Scientist: The target is a bacterial acyl carrier protein, and what stands out at this site is a phenylalanine on a helix, with a second one two residues along. The binder is a nanobody, and these are the starting sequences.
Target: MKETKQLLKDLKNLISKETGVSREEIALNSHFEEDLNIDTFEFANLMISVEEVFNVEINPEDIEKIKTVQNLLHFLEDNL
Starting binder: QVQLQESGGGLVQAGGSLRLSCAASRSGKVILQTNWYRQPPGMQRELVATINFFGTTNYADSVKGRFTISRDRARNTVYLQMNSLKPEDTGVYYCNAFFFDTPTRSSEEYWGQGTQVTVSS

Computed backbone of the complex, before any changes:
């Protein structure tokens, strides 16, 4: 609970920093492309930043499954 | 350097099917989007289908319901399944892709050399 709450906060901050989307617009069910208007270049850049900040590897198969903020949070929970 | 190699073109009767392949050389770079273009004889190159990083697909109106773009990430290959082919589908089909270069965080565009598709009536 505490780790997940902090992880989500850190993730929202990173998304906002890398894409310019305000933190207030970011919800768990937000779709990166459809809801947040994050394009493919921004998404690829974000995924590299996620790998660097959280010290994880995001494989191509994982990328296909990461469409929402919740998907990315679950990936991080499973790979930290 | 990334290389894109198309294959699967050929001569087919109207109503037939072909599957084009676009194989990308292994580079360690992330693929942002892969596109299929075609150039009919004597005309400008036109976009046919796209598949982006998220797996979202888009199609030209002229091919919707007949063509399907798909991806095999393990083989680093994108396919264009072309069904119910018409003579107006004749042209050189080009694979085009944008890659993300991780060290520089920049986008790079690459083109294949093309594969001929000829649809006879």
């Amino acid at each position: 609970m505490k780790e997940t709450k902090q992880l989500l906060k850190d993730l929202k901050n990173l998304i906002s920093k890398e894409t310019g989307v305000s933190r207030e617009e970011i919800a768990l069910n937000s779709h990166f492309e459809e809801d947040l208007n994050i394009d493919t270049f921004e998404f690829a850049n974000l995924m590299i930043s996620v790998e660097e900040v959280f010290n994880v590897e995001i494989n191509p198969e994982d990328i296909e499954k990461i469409k929402t903020v919740q998907n990315l949070l679950h990936f991080l929970e499973d790979n930290l | 350097q990334v290389q894109l190699q198309e294959s699967g073109g050929g001569l087919v009767q109207a109503g037939g099917s072909l599957r084009l392949s676009c194989a990308a050389s292994r580079s360690g770079k992330v693929i942002l989007q892969t596109n299929w273009y075609r150039q009919p004889p004597g005309m400008q190159r036109e976009l046919v289908a796209t598949i982006n990083f998220f797996g979202t697909t888009n199609y030209a109106d002229s091919v919707k319901g007949r063509f399907t773009i798909s991806r095999d990430r393990a083989r680093n290959t994108v396919y264009l399944q072309m069904n119910s082919l018409k003579p107006e589908d004749t042209g050189v089909y080009y694979c085009n892709a944008f890659f993300f270069d991780t060290p520089t965080r920049s986008s790079e565009e690459y083109w294949g050399q093309g594969t001929q598709v000829t649809v006879s009536s």
Numbering simply runs along each chain as shown. So what meets those phenylalanines, F41 and F43, at the start?

Colleague: Binder L32 in CDR1 and F100 in CDR3 pack on target F41, while F53 and F54 in CDR2 pack on F43. Around that greasy patch the target is acidic: binder N52 and T56 hydrogen-bond to E33, R73 pairs with E64, and R105 pairs with E52. Every structure and every binding outcome here is computed; none of it has been measured.

Scientist: Trial 1 is V30T, in CDR1. What does it do to the baseline?

Colleague: It is predicted to be harmless, with binding about level, and the baseline stays. V30 has no steady contact with the target, and T30 only brushes P60 and I63. With so little at stake on either side of the swap, a flat result is unsurprising.

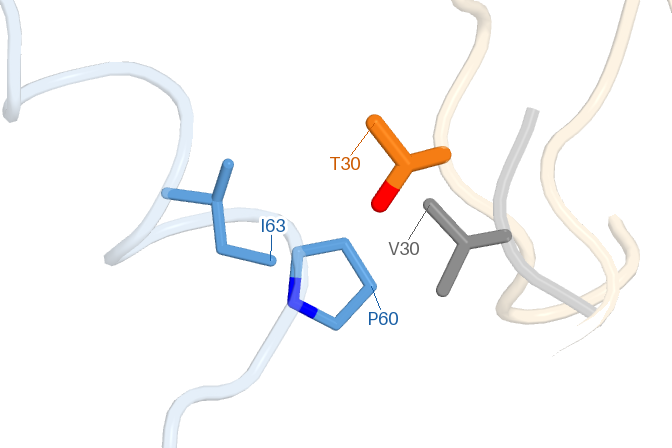
V30T with target residues P60 and I63, the old side chain in gray, the new one in orange and the target's residues in blue. In every panel, a dashed line is a polar contact in that particular model; the text goes by what most predictions agree on, which may be fewer bonds.

Scientist: Trial 2 moves to CDR2 with F54E. F54 lies across target F32, E33, T40 and F43. Can a glutamate take over there?

Colleague: Computed binding goes down, so the baseline is kept. The model cannot settle E54 in a reliable position, and the phenylalanine's packing has no dependable replacement. A likely reason is charge: a negative side chain suits neither the target's phenylalanines nor its own negative E33.

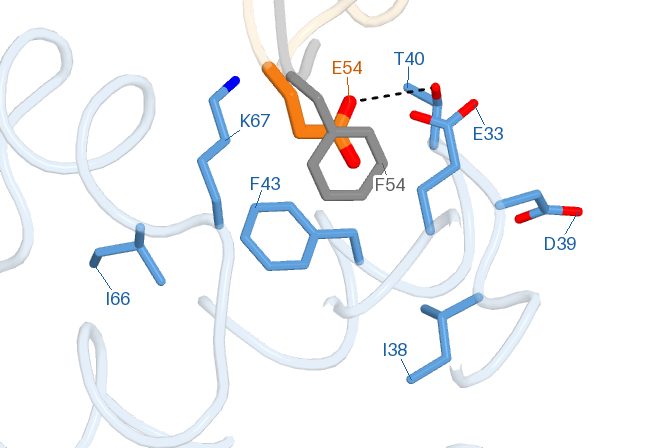
F54E with target residues E33, I38, D39, T40, F43, I66 and K67.

Scientist: Trial 3 makes two swaps together, F53H in CDR2 and F100Q in CDR3. Both replace phenylalanine with something more polar.

Colleague: The pair comes out level with the baseline in the prediction, so nothing is carried forward. H53 still packs on target F43 and I63, and its side chain hydrogen-bonds to the backbone of I63, but it loses T40. Q100 keeps A44 and I48 and gains a hydrogen bond to N45, but gives up F41. Nearby, R105 loses its own hydrogen bond to N45. The new polar contacts may roughly offset the lost packing, though the pair cannot show what either swap does alone.

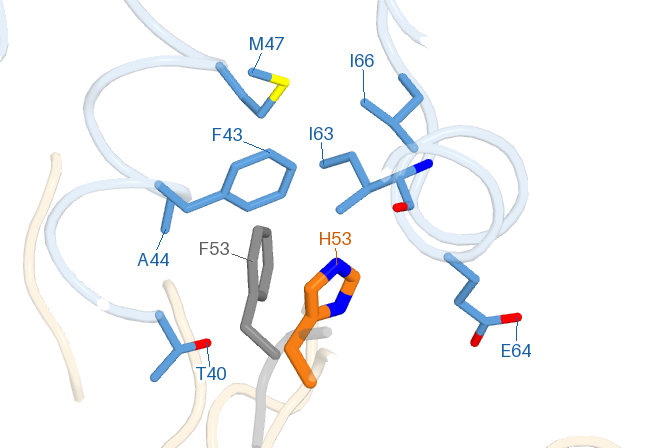
F53H with target residues T40, F43, A44, M47, I63, E64 and I66.

Scientist: Trial 4 is another CDR3 pair, T102M and R105K. T102 packs only on target I48, whereas R105 pairs with E52, packs on I48 and hydrogen-bonds to N45 and S49. What happens?

Colleague: Computed binding goes up, and this pair becomes the new baseline. M102 reaches target M47, E51 and I63. K105 keeps the salt bridge to E52 and the packing on I48, but not the hydrogen bonds. V30 now packs on P60 and I63 as well. The longer, nonpolar methionine plausibly helps by covering more greasy surface, but the swaps came together, so neither earns the credit alone.

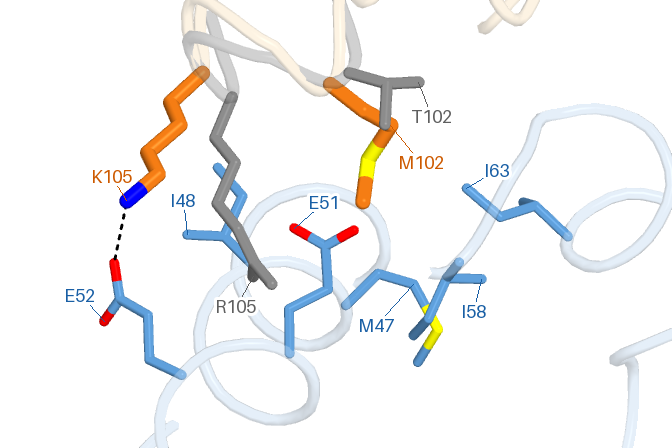
T102M and R105K with target residues M47, I48, E51, E52, I58 and I63, the old binder laid onto the new pose.

Scientist: On that new baseline, trial 5 pairs N52Y with F54W, both in CDR2. N52 hydrogen-bonds to target E33, and F54 now packs on H31, F32, E33, F43 and K67. Is there room for two larger rings?

Colleague: The prediction is strongly harmful, and the baseline stands. Neither Y52 nor W54 finds a dependable position, so the hydrogen bond to E33 and the packing of F54 both go. Added bulk is a reasonable suspect, but the pair does not say which swap does more damage.

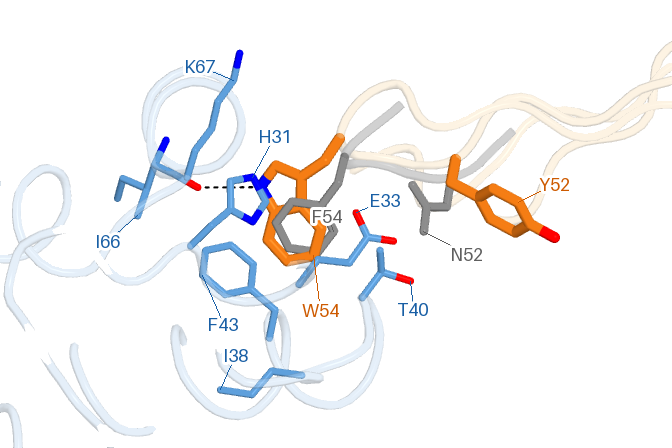
N52Y and F54W with target residues H31, E33, I38, T40, F43, I66 and K67.

Scientist: Trial 6 is gentler on size: F54Y in CDR2 with F100H in CDR3.

Colleague: It still falls far behind in the prediction, and the baseline is unchanged. Y54 holds on to target F32, E33 and F43 but loses H31 and K67, and neighbouring F53 loses K67 too. H100 keeps both of its partners, A44 and I48. Extra polarity against a greasy surface may cost something, yet these modest contact losses do not fully explain so large a drop, and the two effects cannot be separated.

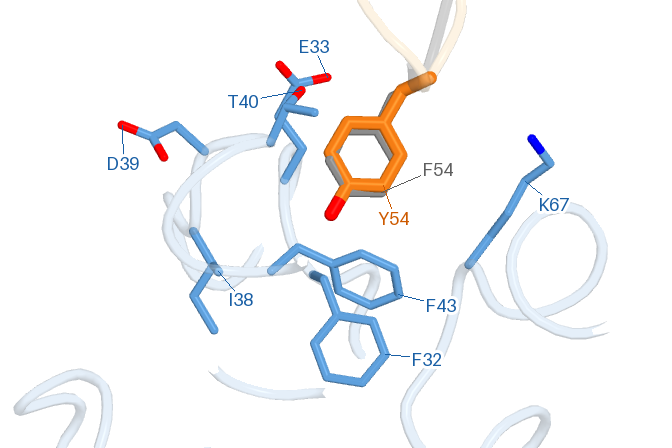
F54Y with target residues F32, E33, I38, D39, T40, F43 and K67.

Scientist: Trial 7 is F98T, at the start of CDR3. F98 has a single partner, target F41. Does that one contact matter?

Colleague: Apparently so: computed binding goes down, and the baseline holds. T98 has no steady contact with the target, and L32 also lets go of F41. N52 and F54 pick up packing on T40, but that does not rescue the result. The simplest inference is that a small, polar threonine cannot replace an aromatic ring against F41.

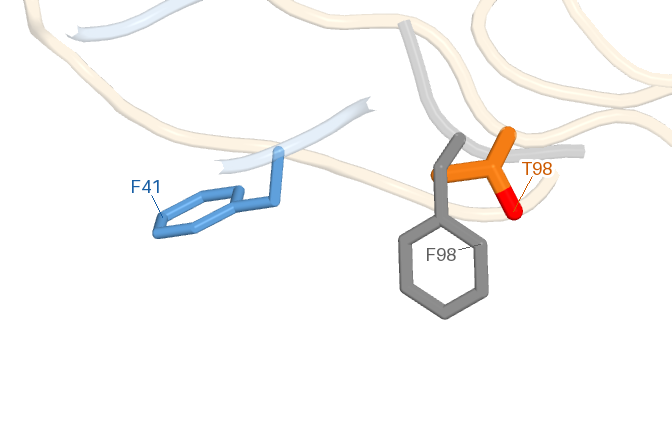
F98T with target residue F41.

Scientist: Trial 8 is F53W, alone. In the baseline, F53 packs on target T40, F43, I63, E64 and K67. Would a bigger aromatic cover more?

Colleague: It covers less, and it comes out far behind in the prediction, so F53 stays. W53 keeps F43 and I63 but loses T40, E64 and K67, and V30 loses I63. The larger ring probably does not fit the space that phenylalanine fills.

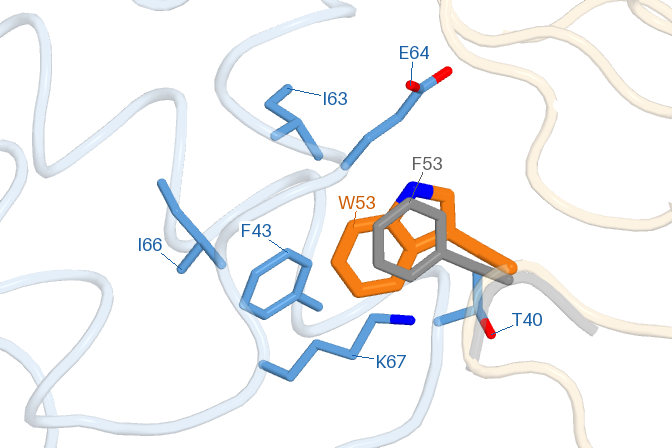
F53W with target residues T40, F43, I63, E64, I66 and K67.

Scientist: Trial 9 returns to CDR3 with F100N. F100 sits on target A44 and I48, with N45 close by.

Colleague: That swap is predicted to be very harmful, and the baseline remains. N100 has no reliable position in the model, so the packing on A44 and I48 is no longer secure. Asparagine is small and polar, a poor stand-in for a large nonpolar side chain on that surface.

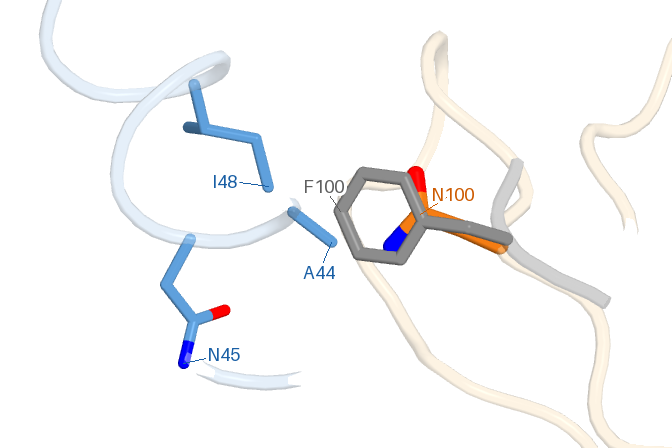
F100N with target residues A44, N45 and I48.

Scientist: Then trial 10, F100Y, keeps the ring and adds a hydroxyl. Does that work better at the same spot?

Colleague: Not enough: it comes out behind the baseline in the prediction, which therefore stays. Y100 keeps A44 and I48 and even adds a hydrogen bond to target N45, while N52 and F54 gain packing on T40. The one listed loss is M102's contact with E51. On contacts alone this looks like a fair trade, so they do not explain the decline.

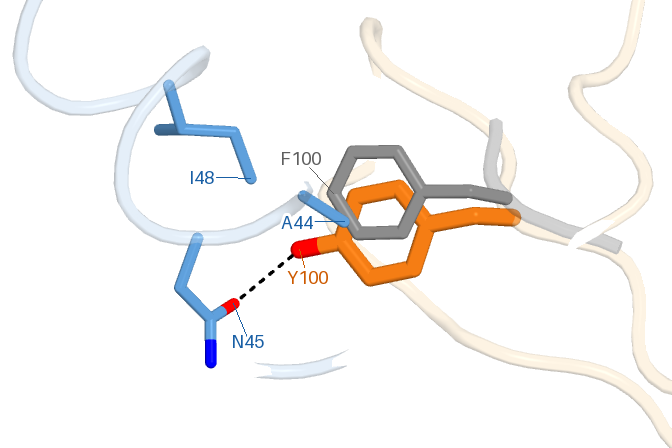
F100Y with target residues A44, N45 and I48.

Scientist: Trial 11 puts a positive charge in CDR2, F53K. Target E64 is within reach of that position, but so is K67.

Colleague: Computed binding goes down sharply, and the baseline keeps F53. The model gives K53 no dependable position, so no salt bridge to E64 can be claimed. Losing a nonpolar ring from F43 and I63 is the likely cost, and a lysine near K67 would not help.

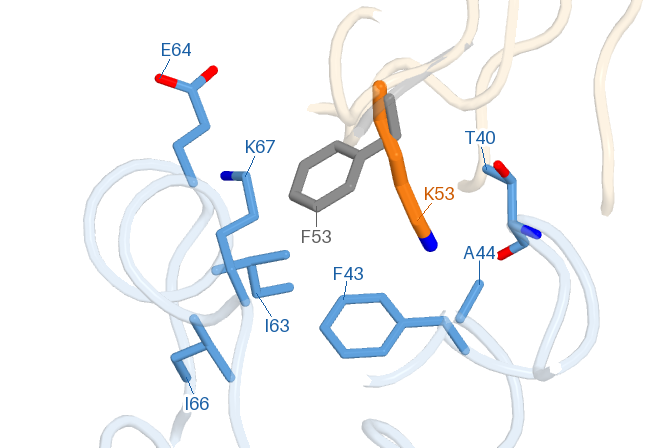
F53K with target residues T40, F43, A44, I63, E64, I66 and K67, the variant laid onto the earlier design's pose.

Scientist: Trial 12 is S107I, late in CDR3. S107 only grazes target F41. What does a branched, greasy side chain do there?

Colleague: Computed binding goes up by a large margin, and S107I joins the baseline. I107 now packs properly on F41. Around it, N52 gains a hydrogen bond to T40 and F100 reaches I63, while F53 drops T40 and M102 drops I63. The likeliest reason is that a nonpolar side chain suits the exposed ring better than a small polar one.

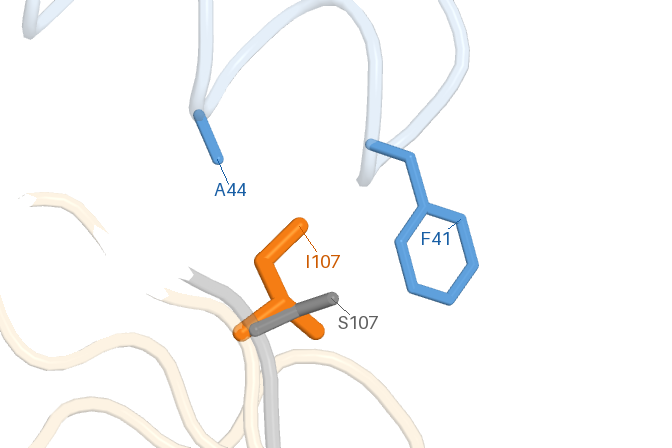
S107I with target residues F41 and A44.

Scientist: With I107 in place, trial 13 tries F100L. F100 now packs on target A44, I48 and I63, so is leucine a step down?

Colleague: No, it comes out ahead in the prediction and becomes the new baseline. L100 keeps A44 and I48 but gives up I63, which M102 takes back. I107 adds A44, and K105 gains a salt bridge to E51. Leucine stays nonpolar while taking less room than phenylalanine, which may let its neighbours settle closer.

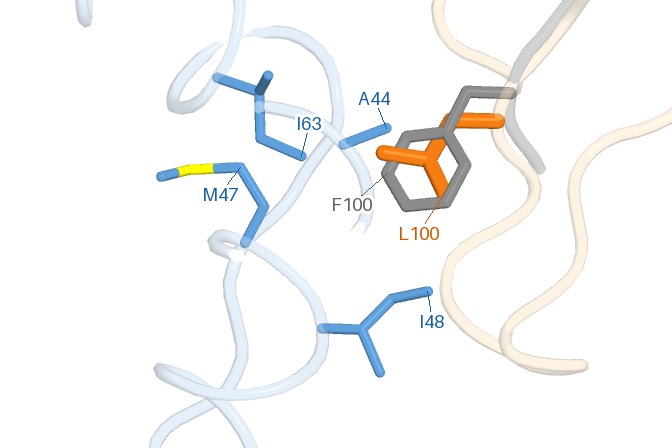
F100L with target residues A44, M47, I48 and I63.

Scientist: Trial 14 is a subtle one in CDR1, L32I. L32 packs on target T40, F41 and A44.

Colleague: It makes no real difference to computed binding, and the baseline keeps leucine. I32 still packs on F41 and A44, and its backbone hydrogen-bonds to T40 in place of the old packing there. N52 trades its hydrogen bond to T40 for packing. The two side chains are alike in size and greasiness, which fits the level result.

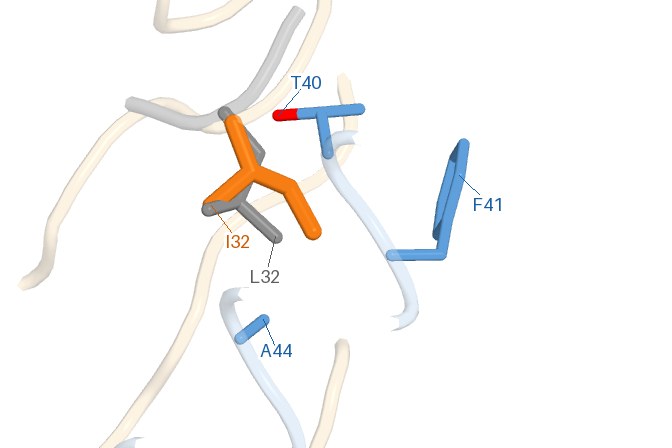
L32I with target residues T40, F41 and A44.

Scientist: Trial 15 changes both CDR2 phenylalanines at once, F53G and F54M.

Colleague: The pair is predicted to be severely harmful, so both phenylalanines stay in the baseline. G53 merely touches target T40, losing F43, I63, E64 and K67. M54 keeps only E33 out of five partners. N52 also loses its hydrogen bond to T40. Removing two aromatic rings strips away much of the packing, though the split between the swaps is unknown.

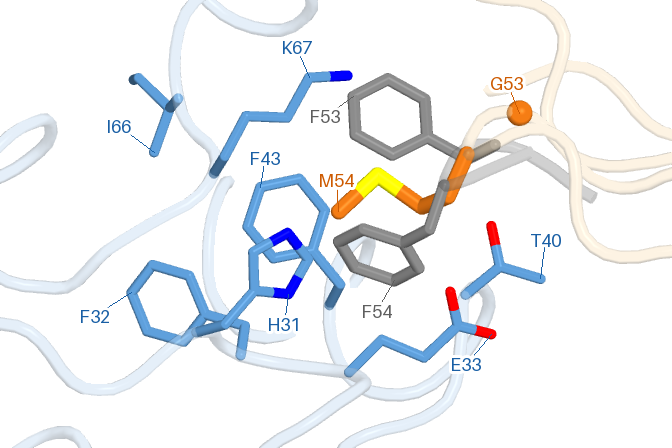
F53G and F54M with target residues H31, F32, E33, T40, F43, I66 and K67.

Scientist: Trial 16 pairs Q33L in CDR1 with S106A in CDR3. Q33 skims target F41, and S106 skims I48. Does more grease help again?

Colleague: Not measurably in the prediction: the pair ranks level, and the baseline is unchanged. L33 does pack on F41, while A106 has no steady contact. F41 already has several nonpolar partners, so one more may add little.

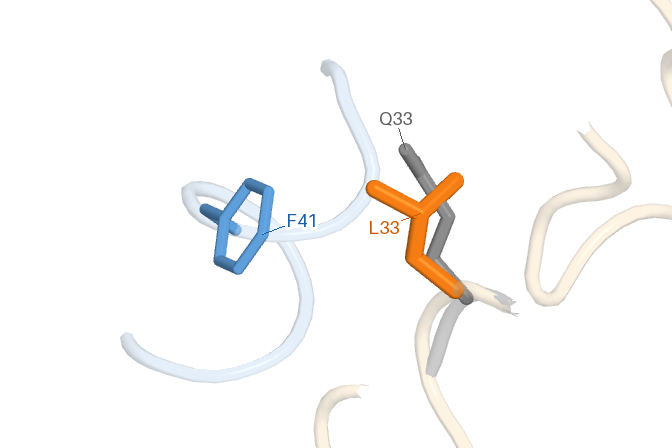
Q33L with target residue F41.

Scientist: Trial 17 is V30Y with I31N, both in CDR1. V30 packs on target P60 and I63, and I31 barely reaches E64.

Colleague: Computed binding goes down, and the baseline survives. Y30 keeps P60 and I63 and adds both packing and a hydrogen bond with E64, but N31 has no steady contact. L32 loses F41, and N52 loses its hydrogen bond to T40. Those knock-on losses may outweigh the gain, but the contacts do not settle it, nor do they say which swap is at fault.

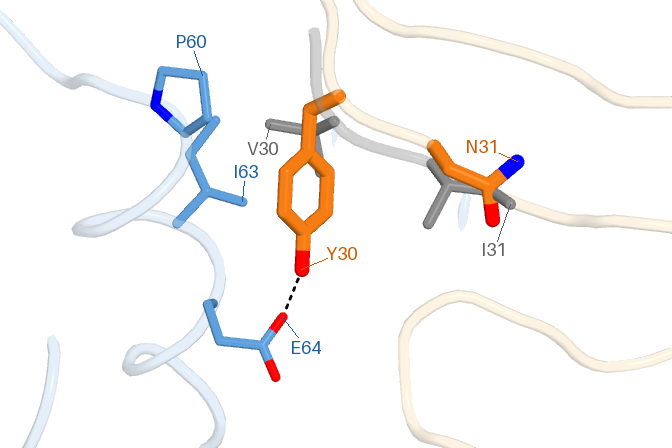
V30Y and I31N with target residues P60, I63 and E64.

Scientist: That closes the series. Which design is best overall?

Colleague: The baseline set in trial 13, carrying T102M, R105K, S107I and F100L. Its predicted binding is far better than the starting design's.
Final binder: QVQLQESGGGLVQAGGSLRLSCAASRSGKVILQTNWYRQPPGMQRELVATINFFGTTNYADSVKGRFTISRDRARNTVYLQMNSLKPEDTGVYYCNAFFLDMPTKSIEEYWGQGTQVTVSS

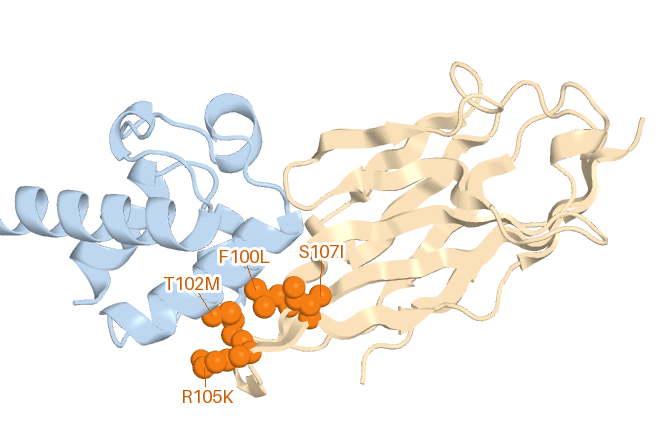
The whole final complex, with the target in pale blue, the binder in pale orange and the side chains that differ from the start as orange spheres.

Scientist: So what does this target want from a binder?

Colleague: The predictions favor a greasy core with charge at its edge. In CDR2, keep phenylalanine at 53 and 54, over target F43 and its neighbours. At 53, tryptophan and lysine each fail alone; histidine is level only alongside another swap. At 54, glutamate fails alone, and tyrosine, tryptophan and methionine all sit in losing pairs.

Around target F41, they favor nonpolar side chains: leucine or isoleucine at 32, phenylalanine at 98 and isoleucine at 107. Position 100, over A44 and I48, does best with leucine. Asparagine and tyrosine lose there, even though tyrosine gains a hydrogen bond.

Methionine at 102 and lysine at 105 are favored as a pair, one covering M47 and I63, the other answering the acidic E51 and E52. N52 and T56 hydrogen-bond to E33, and R73 pairs with E64. Those look worth keeping, but T56 and R73 are never varied, and N52 changes only within a losing pair.

At 30, threonine is tolerated in the starting design, while tyrosine appears only in a losing pair. The main things to avoid are polar or charged replacements in the greasy core, oversized rings in CDR2, and the assumption that one extra hydrogen bond pays for disturbed packing.